Side-chain replacements in a minibinder against an NAD(P)H-binding protein

The target was an NAD(P)H-binding protein from Actinomycetota.

Target sequence: MRIALLGGTGRTGRQLIRVLLDRGHELNALVRTPAKIRPDLERVNMIVGVSDSPQALNDLLKDADIVISALGPDKKDPTLQSRTAAVLIPAMNRHGIVRFIGVSGEGVDLPGDRKNLVAKVVTFGIQRLAGPMVQDKFREYELFRVSDLDWTLVRPPRLKDTKATGKITHDAHHATGSSSITRADLAVFIADLIEDPDYVQQAPFVAGI

Starting binder: DDLEDDEEEFEKLLRQLIKLFEKYEKEYKKFLNSDDDDDDFEDFLDKFFSEFSRQAKKLEKFFKKIKKKKR

This is the structural model for those sequences.
């Protein structure tokens, strides 16, 4: 498939690029800063621009079959996620692209969620510490929820840079209580969702075992 | 007495969690005004999650201990 990728220069995005290329996919990647270009990006069609630019997103979505986003936090821009979604969703509709897979976080509370004590305490802490960032991810969810797209917003806990374990658990509403997942395991899970409709219009928790 | 010891332990655990949060709240505000890059911001958040989760696990162990005493 040809995949339109946001956040490819971040730590999670780099793991996604590796996994997606190893599986034979082709990538259009949105890059904000060309100086972050690495040799592994030579196999990627790079689009230079910001994620809330309609022109950049139109270029990114050309010939794409699916959109994947691993946009990380930006301390100076706590509305980035919702602004990106607000421009991306109409652009996807214009290009006839219906599948979206993005990375949200365990700190976003949705109806029907079940969290153990540790997850509840951590959620409370991050909501108090970085409230605008968590609220932005909730606004992103609200925009996708009311869209007609086949969206999935994955909610991992703490991300680690150790190698893949191949051992994860996931559920639409139950936070498993594990406090972390590796970025490599998260990338594999996201890549698996490309052909698996199990979490269409859902926001699953995912964690290492 | 066992009840007072348990109340003291709970209060200590809660105070440790509050102090940890206040520490990171101060650092978060300073961090937002700094020139540090996005990877440094991710590392800051990771450290917060790791330390806060460790303290939350202590609280979880305490409640498990209390629950066993009632059985």
């Amino acid at each position: 498939m040809r995949i339109a990728l946001l956040g490819g220069t971040g730590r999670t995005g780099r793991q996604l690029i590796r996994v997606l290329l190893d599986r034979g996919h082709e990538l259009n990647a949105l890059v904000r800063t060309p100086a972050k270009i690495r040799p592994d990006l030579e196999r990627v069609n790079m689009i230079v621009g910001v994620s809330d630019s309609p022109q950049a997103l139109n270029d990114l979505l050309k010939d794409a079959d699916i959109v994947i986003s691993a946009l990380g936090p930006d301390k100076k821009d706590p509305t980035l996620q919702s602004r990106t979604a607000a421009v991306l969703i109409p652009a996807m509709n214009r290009h006839g692209i219906v599948r979206f897979i993005g990375v949200s976080g365990e700190g976003v509370d949705l109806p029907g969620d079940r969290k153990n004590l540790v997850a509840k305490v951590v959620t409370f802490g991050i909501q108090r510490l970085a409230g605008p960032m968590v609220q932005d991810k909730f606004r992103e969810y609200e925009l996708f929820r009311v869209s007609d797209l086949d969206w999935t917003l994955v909610r991992p806990p703490r991300l680690k840079d150790t190698k893949a374990t191949g051992k994860i658990t996931h559920d639409a509403h139950h936070a498993t209580g594990s406090s972390s997942i590796t970025r490599a395991d998260l990338a594999v899970f996201i890549a698996d969702l490309i052909e698996d409709p199990d979490y269409v219009q859902q926001a699953p928790f995912v964690a290492g075992i | 007495d066992d009840l007072e010891d348990d109340e003291e332990e709970f209060e200590k655990l809660l105070r440790q969690l509050i102090k940890l949060f206040e520490k990171y709240e101060k650092e978060y505000k300073k961090f937002l005004n700094s020139d540090d890059d996005d990877d440094d911001f991710e590392d800051f958040l990771d450290k917060f999650f790791s330390e806060f989760s460790r303290q939350a696990k202590k609280l979880e162990k305490f409640f498990k201990k209390i629950k066993k005493k009632k059985r």

Nothing here was measured; every structure and outcome is a computed prediction.

1. The starting binder served as the first reference. Phe63Met replaced a ring on its second helix that lay against target Leu117. Predicted affinity stood level with that of the reference, and Phe63 stayed. Methionine only grazed Leu117, suggesting that close packing there mattered little.

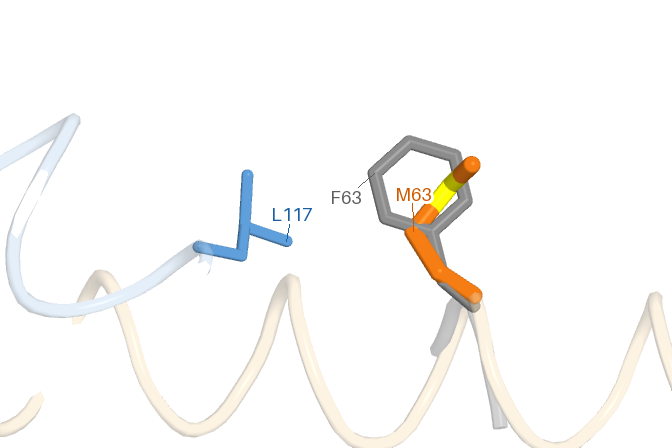
Phe63Met beside target Leu117, with the old side chain gray, the new one orange and target residues blue. Dashes in these pictures mark polar contacts in a single prediction; the text goes by what most predictions agree on, which may be fewer bonds.

2. Glu60Phe changed a second-helix residue resting on target Val118. The modelled hold on the target loosened. The ring reached both Leu117 and Val118, but binder Leu17, Ala56 and Phe63 lost contacts with target Val121, Val118 and Leu117, respectively. Its bulk probably displaced its neighbours.

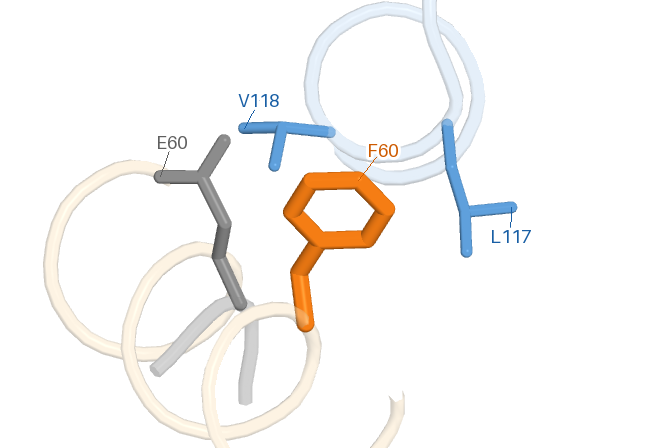
Glu60Phe with target Leu117 and Val118.

3. Phe52Met replaced a second-helix ring that touched target Val121 and Gly125. Predicted affinity was raised, and this mutant became the reference. Methionine kept only the Val121 contact; perhaps a flexible chain settled against the target helix more easily than a rigid ring.

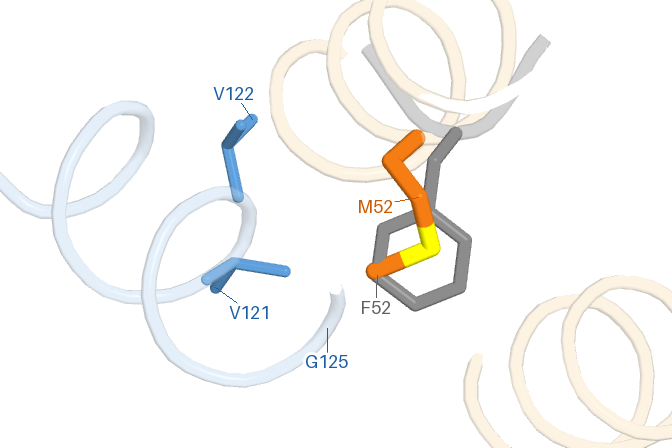
Phe52Met with target Val121, Val122 and Gly125.

4. Ser53Lys lengthened a second-helix residue that brushed target Val118, Val122 and Ser179. The computed consequence for binding was a loss. Lysine lay against both valines and hydrogen-bonded to the target's Ser178 backbone, which may not have repaid the cost of confining a charge beside hydrophobic groups.

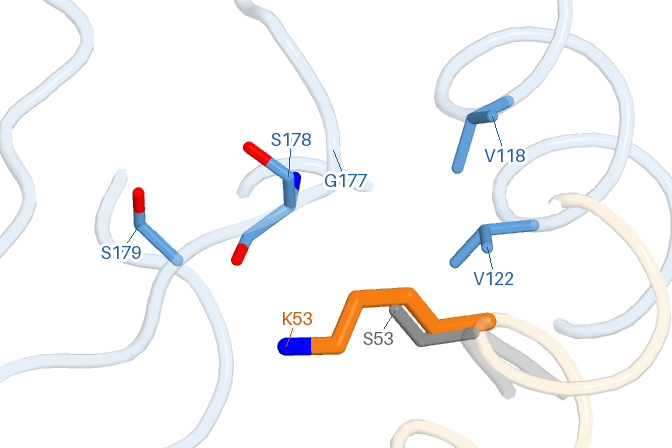
Ser53Lys with target Val118, Val122, Ser178 and Ser179.

5. Asp39Glu extended a binder loop residue that met target Arg11 through packing, a backbone hydrogen bond and a salt bridge. Binding was predicted to be maintained, and Asp39 stayed. The salt bridge moved to target Arg14, while binder Asp38 paired with target Arg32 and binder Leu32 left target Lys75, apparently an even trade.

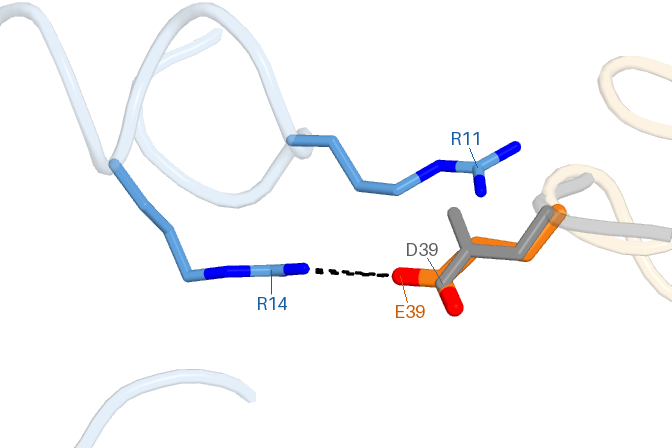
Asp39Glu with target Arg11 and Arg14.

6. Leu59Gln altered a second-helix residue in only glancing contact with target Leu117 and Val121. Predicted affinity fell steeply. Glutamine made no lasting target contact, and binder Leu17 came away from Val121. The leucine may have supported the packing between the binder's own helices, a job poorly suited to an amide.

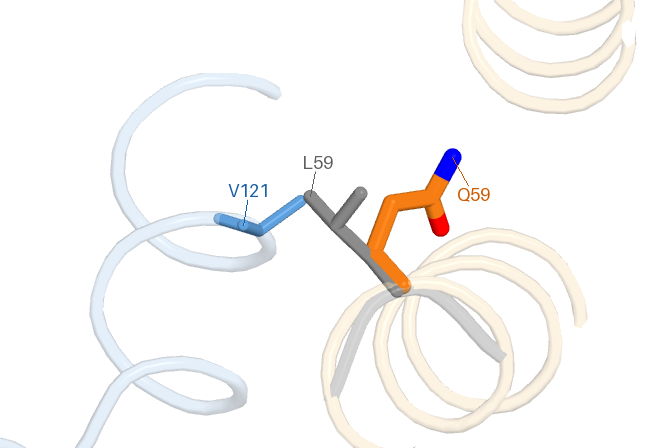
Leu59Gln with target Val121.

7. Glu42Trp, early in the second helix, replaced an acid that bridged to target Arg11 and Arg183 and touched Pro73. Computed affinity stood far below that of the reference. Tryptophan still met Pro73 but could not form the salt bridges, whose loss was the likeliest cause.

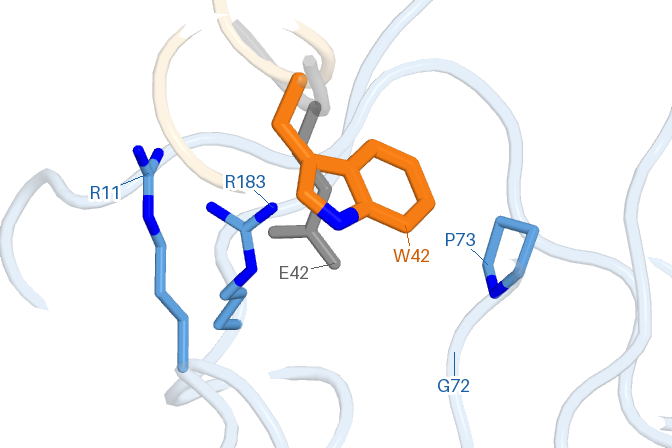
Glu42Trp with target Arg11, Pro73 and Arg183.

8. Phe41Leu trimmed a second-helix residue lying against target Pro73, Lys75 and Met133. The modelled hold tightened, and this mutant became the reference. Leucine exchanged Met133 for target Asp74, and the binder loop's contacts shifted: Asp39 and Asp40 paired with target Lys75 and Arg11, respectively, while binder Asp38 moved away from the like-charged Asp74. Better charge pairing may have outweighed the loss of some loop hydrogen bonds to Lys75.

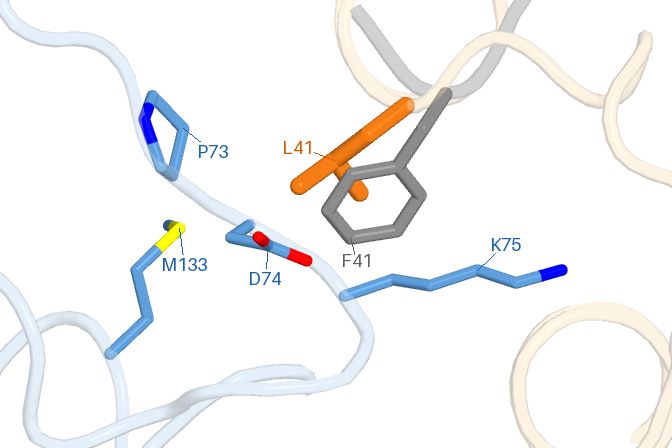
Phe41Leu with target Pro73, Asp74, Lys75 and Met133.

9. Phe21Tyr added a hydroxyl to a first-helix ring touching target Gly125, Arg128 and Leu129. Relative to the reference, predicted affinity was lowered. Tyrosine hydrogen-bonded to the Arg128 backbone and left Gly125, an exchange that did not clearly explain the result.

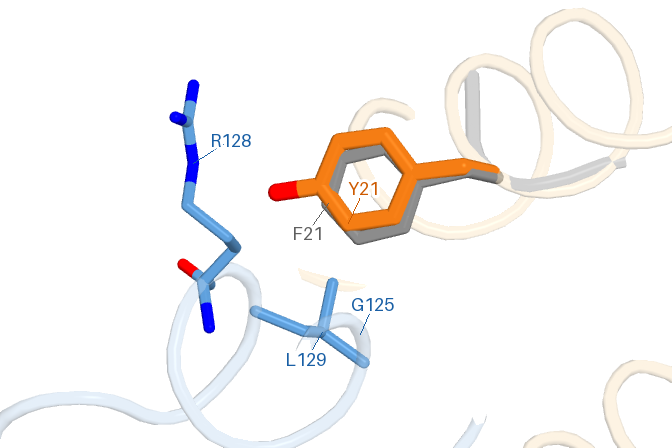
Phe21Tyr with target Gly125, Arg128 and Leu129.

10. Leu17Phe, Phe31Trp and Ser53Ala came together. On the first helix, Leu17 touched target Val121, and Phe31 met target Lys75 through packing and a backbone hydrogen bond; Ser53 skimmed target Val118, Val122 and Ser179. Predicted binding was greatly reduced. The new residues kept those contacts, but the salt bridges of binder Asp39 and Asp40 disappeared, and Asp38 again approached target Asp74. No single replacement could be blamed.

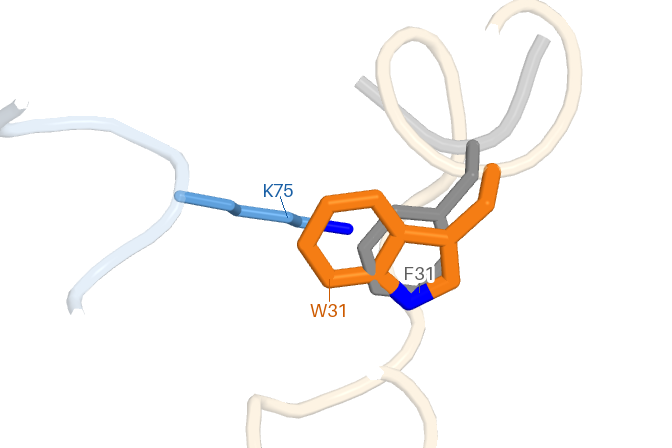
Phe31Trp with target Lys75.

11. Leu32Gln changed a residue late in the first helix that leaned on target Lys75. Computed affinity fell sharply. Glutamine found no stable partner on the target, binder Asp39 and Asp40 lost their salt bridges, and Asp38 neared target Asp74. The cost may have come largely through this rearranged loop.

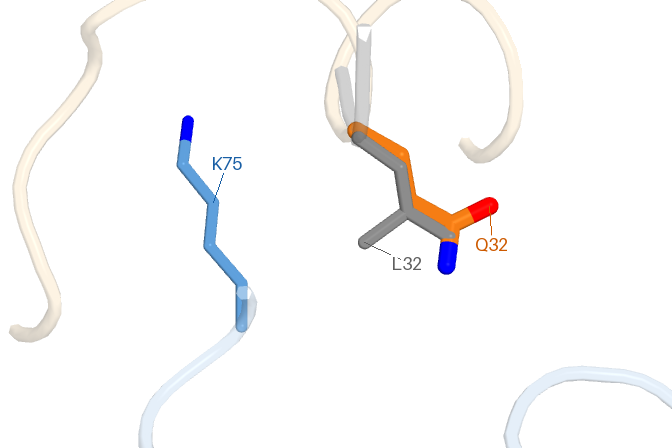
Leu32Gln with target Lys75.

12. Asp40Glu lengthened the loop acid paired with target Arg11. Predicted affinity stood below that of the reference. Glutamate made no persistent target contact and, despite new loop contacts elsewhere, binder Asp39 and Asp46 lost their bridges to target Lys75 and Arg158. Reach seemed to matter as well as charge.

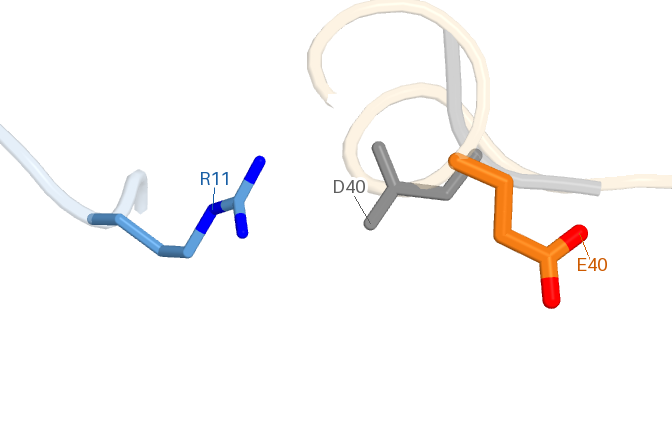
Asp40Glu with target Arg11.

13. Leu32Lys again replaced the leucine resting on target Lys75. The modelled hold was about the same, and Leu32 stayed. Lysine merely brushed target Lys75 and Lys76, and binder Asp39 lost its salt bridge. Leucine's packing thus looked dispensable; unlike glutamine, lysine left binder Asp40 paired with target Arg11, which might account for the difference.

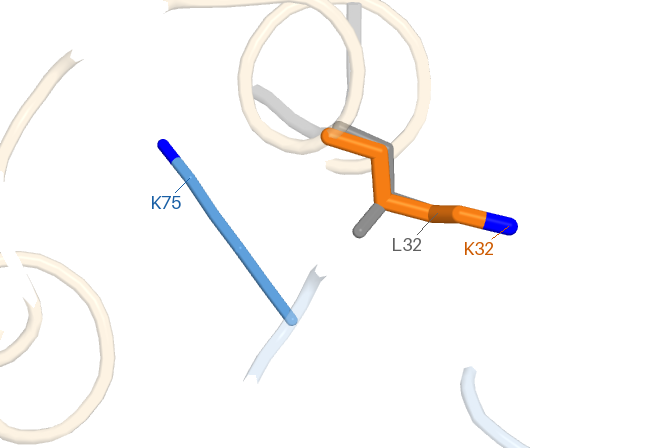
Leu32Lys with target Lys75.

14. Asp46Glu, Phe49Gln and Ser50Glu were combined on the second helix. All the old residues touched target Arg158, Asp46 also forming a salt bridge with it, and Phe49 met target Val122 and Ile126 as well. Predicted affinity was raised, and this mutant became the reference. The packing contacts persisted, while Glu46 bridged to target Arg11 and Arg183 instead. A more acidic, polar face plausibly suited these arginines, though no replacement was tested alone.

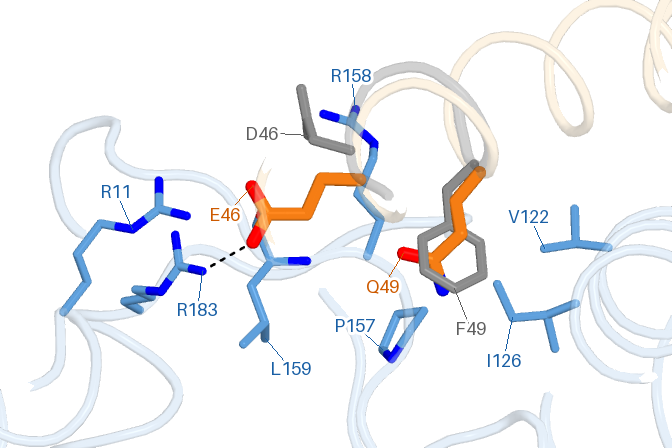
Phe49Gln and Asp46Glu with target Arg11, Val122, Ile126, Arg158 and Arg183.

15. Phe21Glu put an acid in place of the ring then lying on target Arg128 and Leu129. It made no real difference to computed binding, and Phe21 stayed. Glutamate touched target Gly125 and hydrogen-bonded to the Leu129 backbone, while binder Glu25 and Met52 picked up target Leu129 and Val121, possibly compensating for the ring.

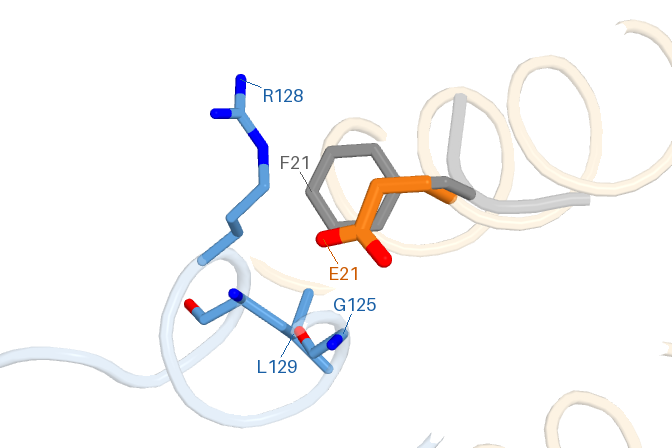
Phe21Glu with target Gly125, Arg128 and Leu129.

16. Tyr28Ala shortened a first-helix residue that covered target Leu129 and Ala130. Binding was predicted to be reduced. Alanine reached only Leu129, and binder Phe31, Leu45 and Glu60 lost packing contacts, although Leu41 and Met52 gained some. The large side chain probably helped seat the binder.

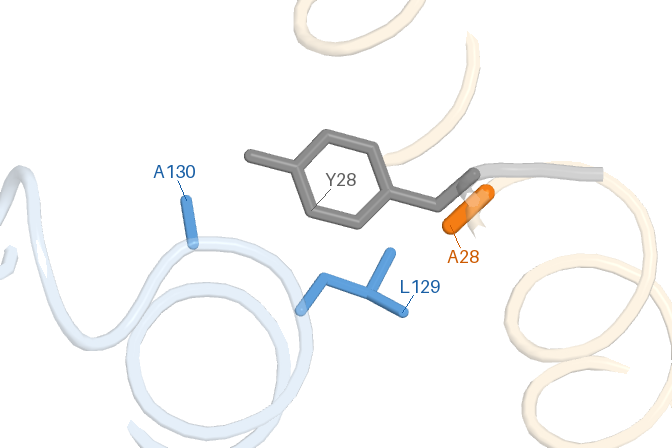
Tyr28Ala with target Leu129 and Ala130.

17. Glu25Gln neutralized a first-helix residue that just reached target Leu129. Predicted affinity held, and the reference was unchanged. Glutamine made the same faint contact, so the charge seemed to contribute little.

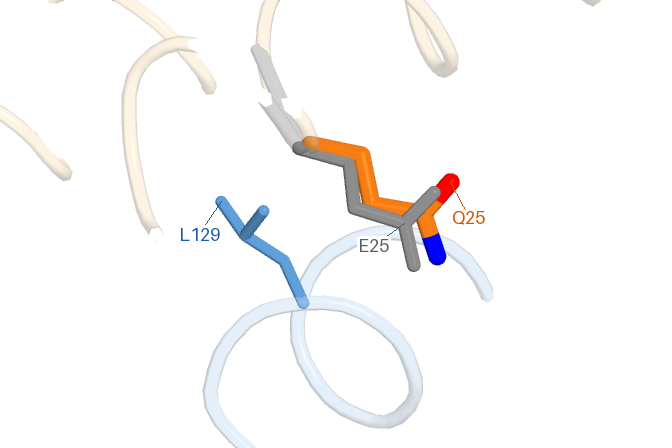
Glu25Gln with target Leu129.

18. Phe21Ile substituted a branched chain for the ring on target Arg128 and Leu129. Computed affinity stood level with that of the reference, and Phe21 stayed. Isoleucine moved to target Phe124, while binder Tyr24 and Glu25 covered Leu129 and Glu25 bridged to Arg128. Neighbours again appeared to fill in.

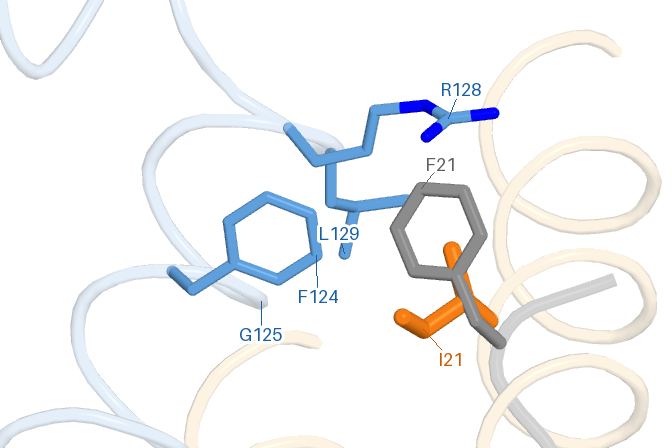
Phe21Ile with target Phe124, Gly125, Arg128 and Leu129.

The best design was mutant 14, carrying Phe41Leu, Asp46Glu, Phe49Gln, Ser50Glu and Phe52Met. It was predicted to bind far better than the starting binder, with a confidently modelled interface.

Final binder: DDLEDDEEEFEKLLRQLIKLFEKYEKEYKKFLNSDDDDDDLEDFLEKFQEEMSRQAKKLEKFFKKIKKKKR

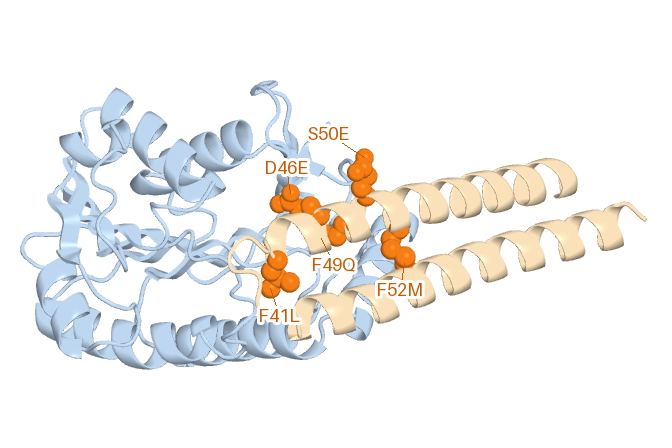
The final complex, with the target pale blue, the binder pale orange and side chains that differ from the start as orange spheres.

The predictions favored acids facing the target's basic residues: binder Glu42 and Glu46 against Arg11 and Arg183, Asp40 and Asp43 against Arg11, and Asp37 and Asp39 against Lys76 and Lys75. Length mattered too, with aspartate preferred to glutamate at binder position 40.

Along the target's largely hydrophobic stretch from Leu117 to Ala130, the favored design packed with Leu17, Tyr28, Phe48 and Ala56, probably supported by Leu59. Leucine at binder position 41 and methionine at 52 each did better than phenylalanine. Positions 25 and 63 tolerated the replacements tried, and 21 accepted glutamate or isoleucine, though tyrosine fared worse in an earlier background. The predictions argued against aromatic bulk at binder positions 42 and 60, lysine at 53, glutamine at 32 or 59, and alanine at 28.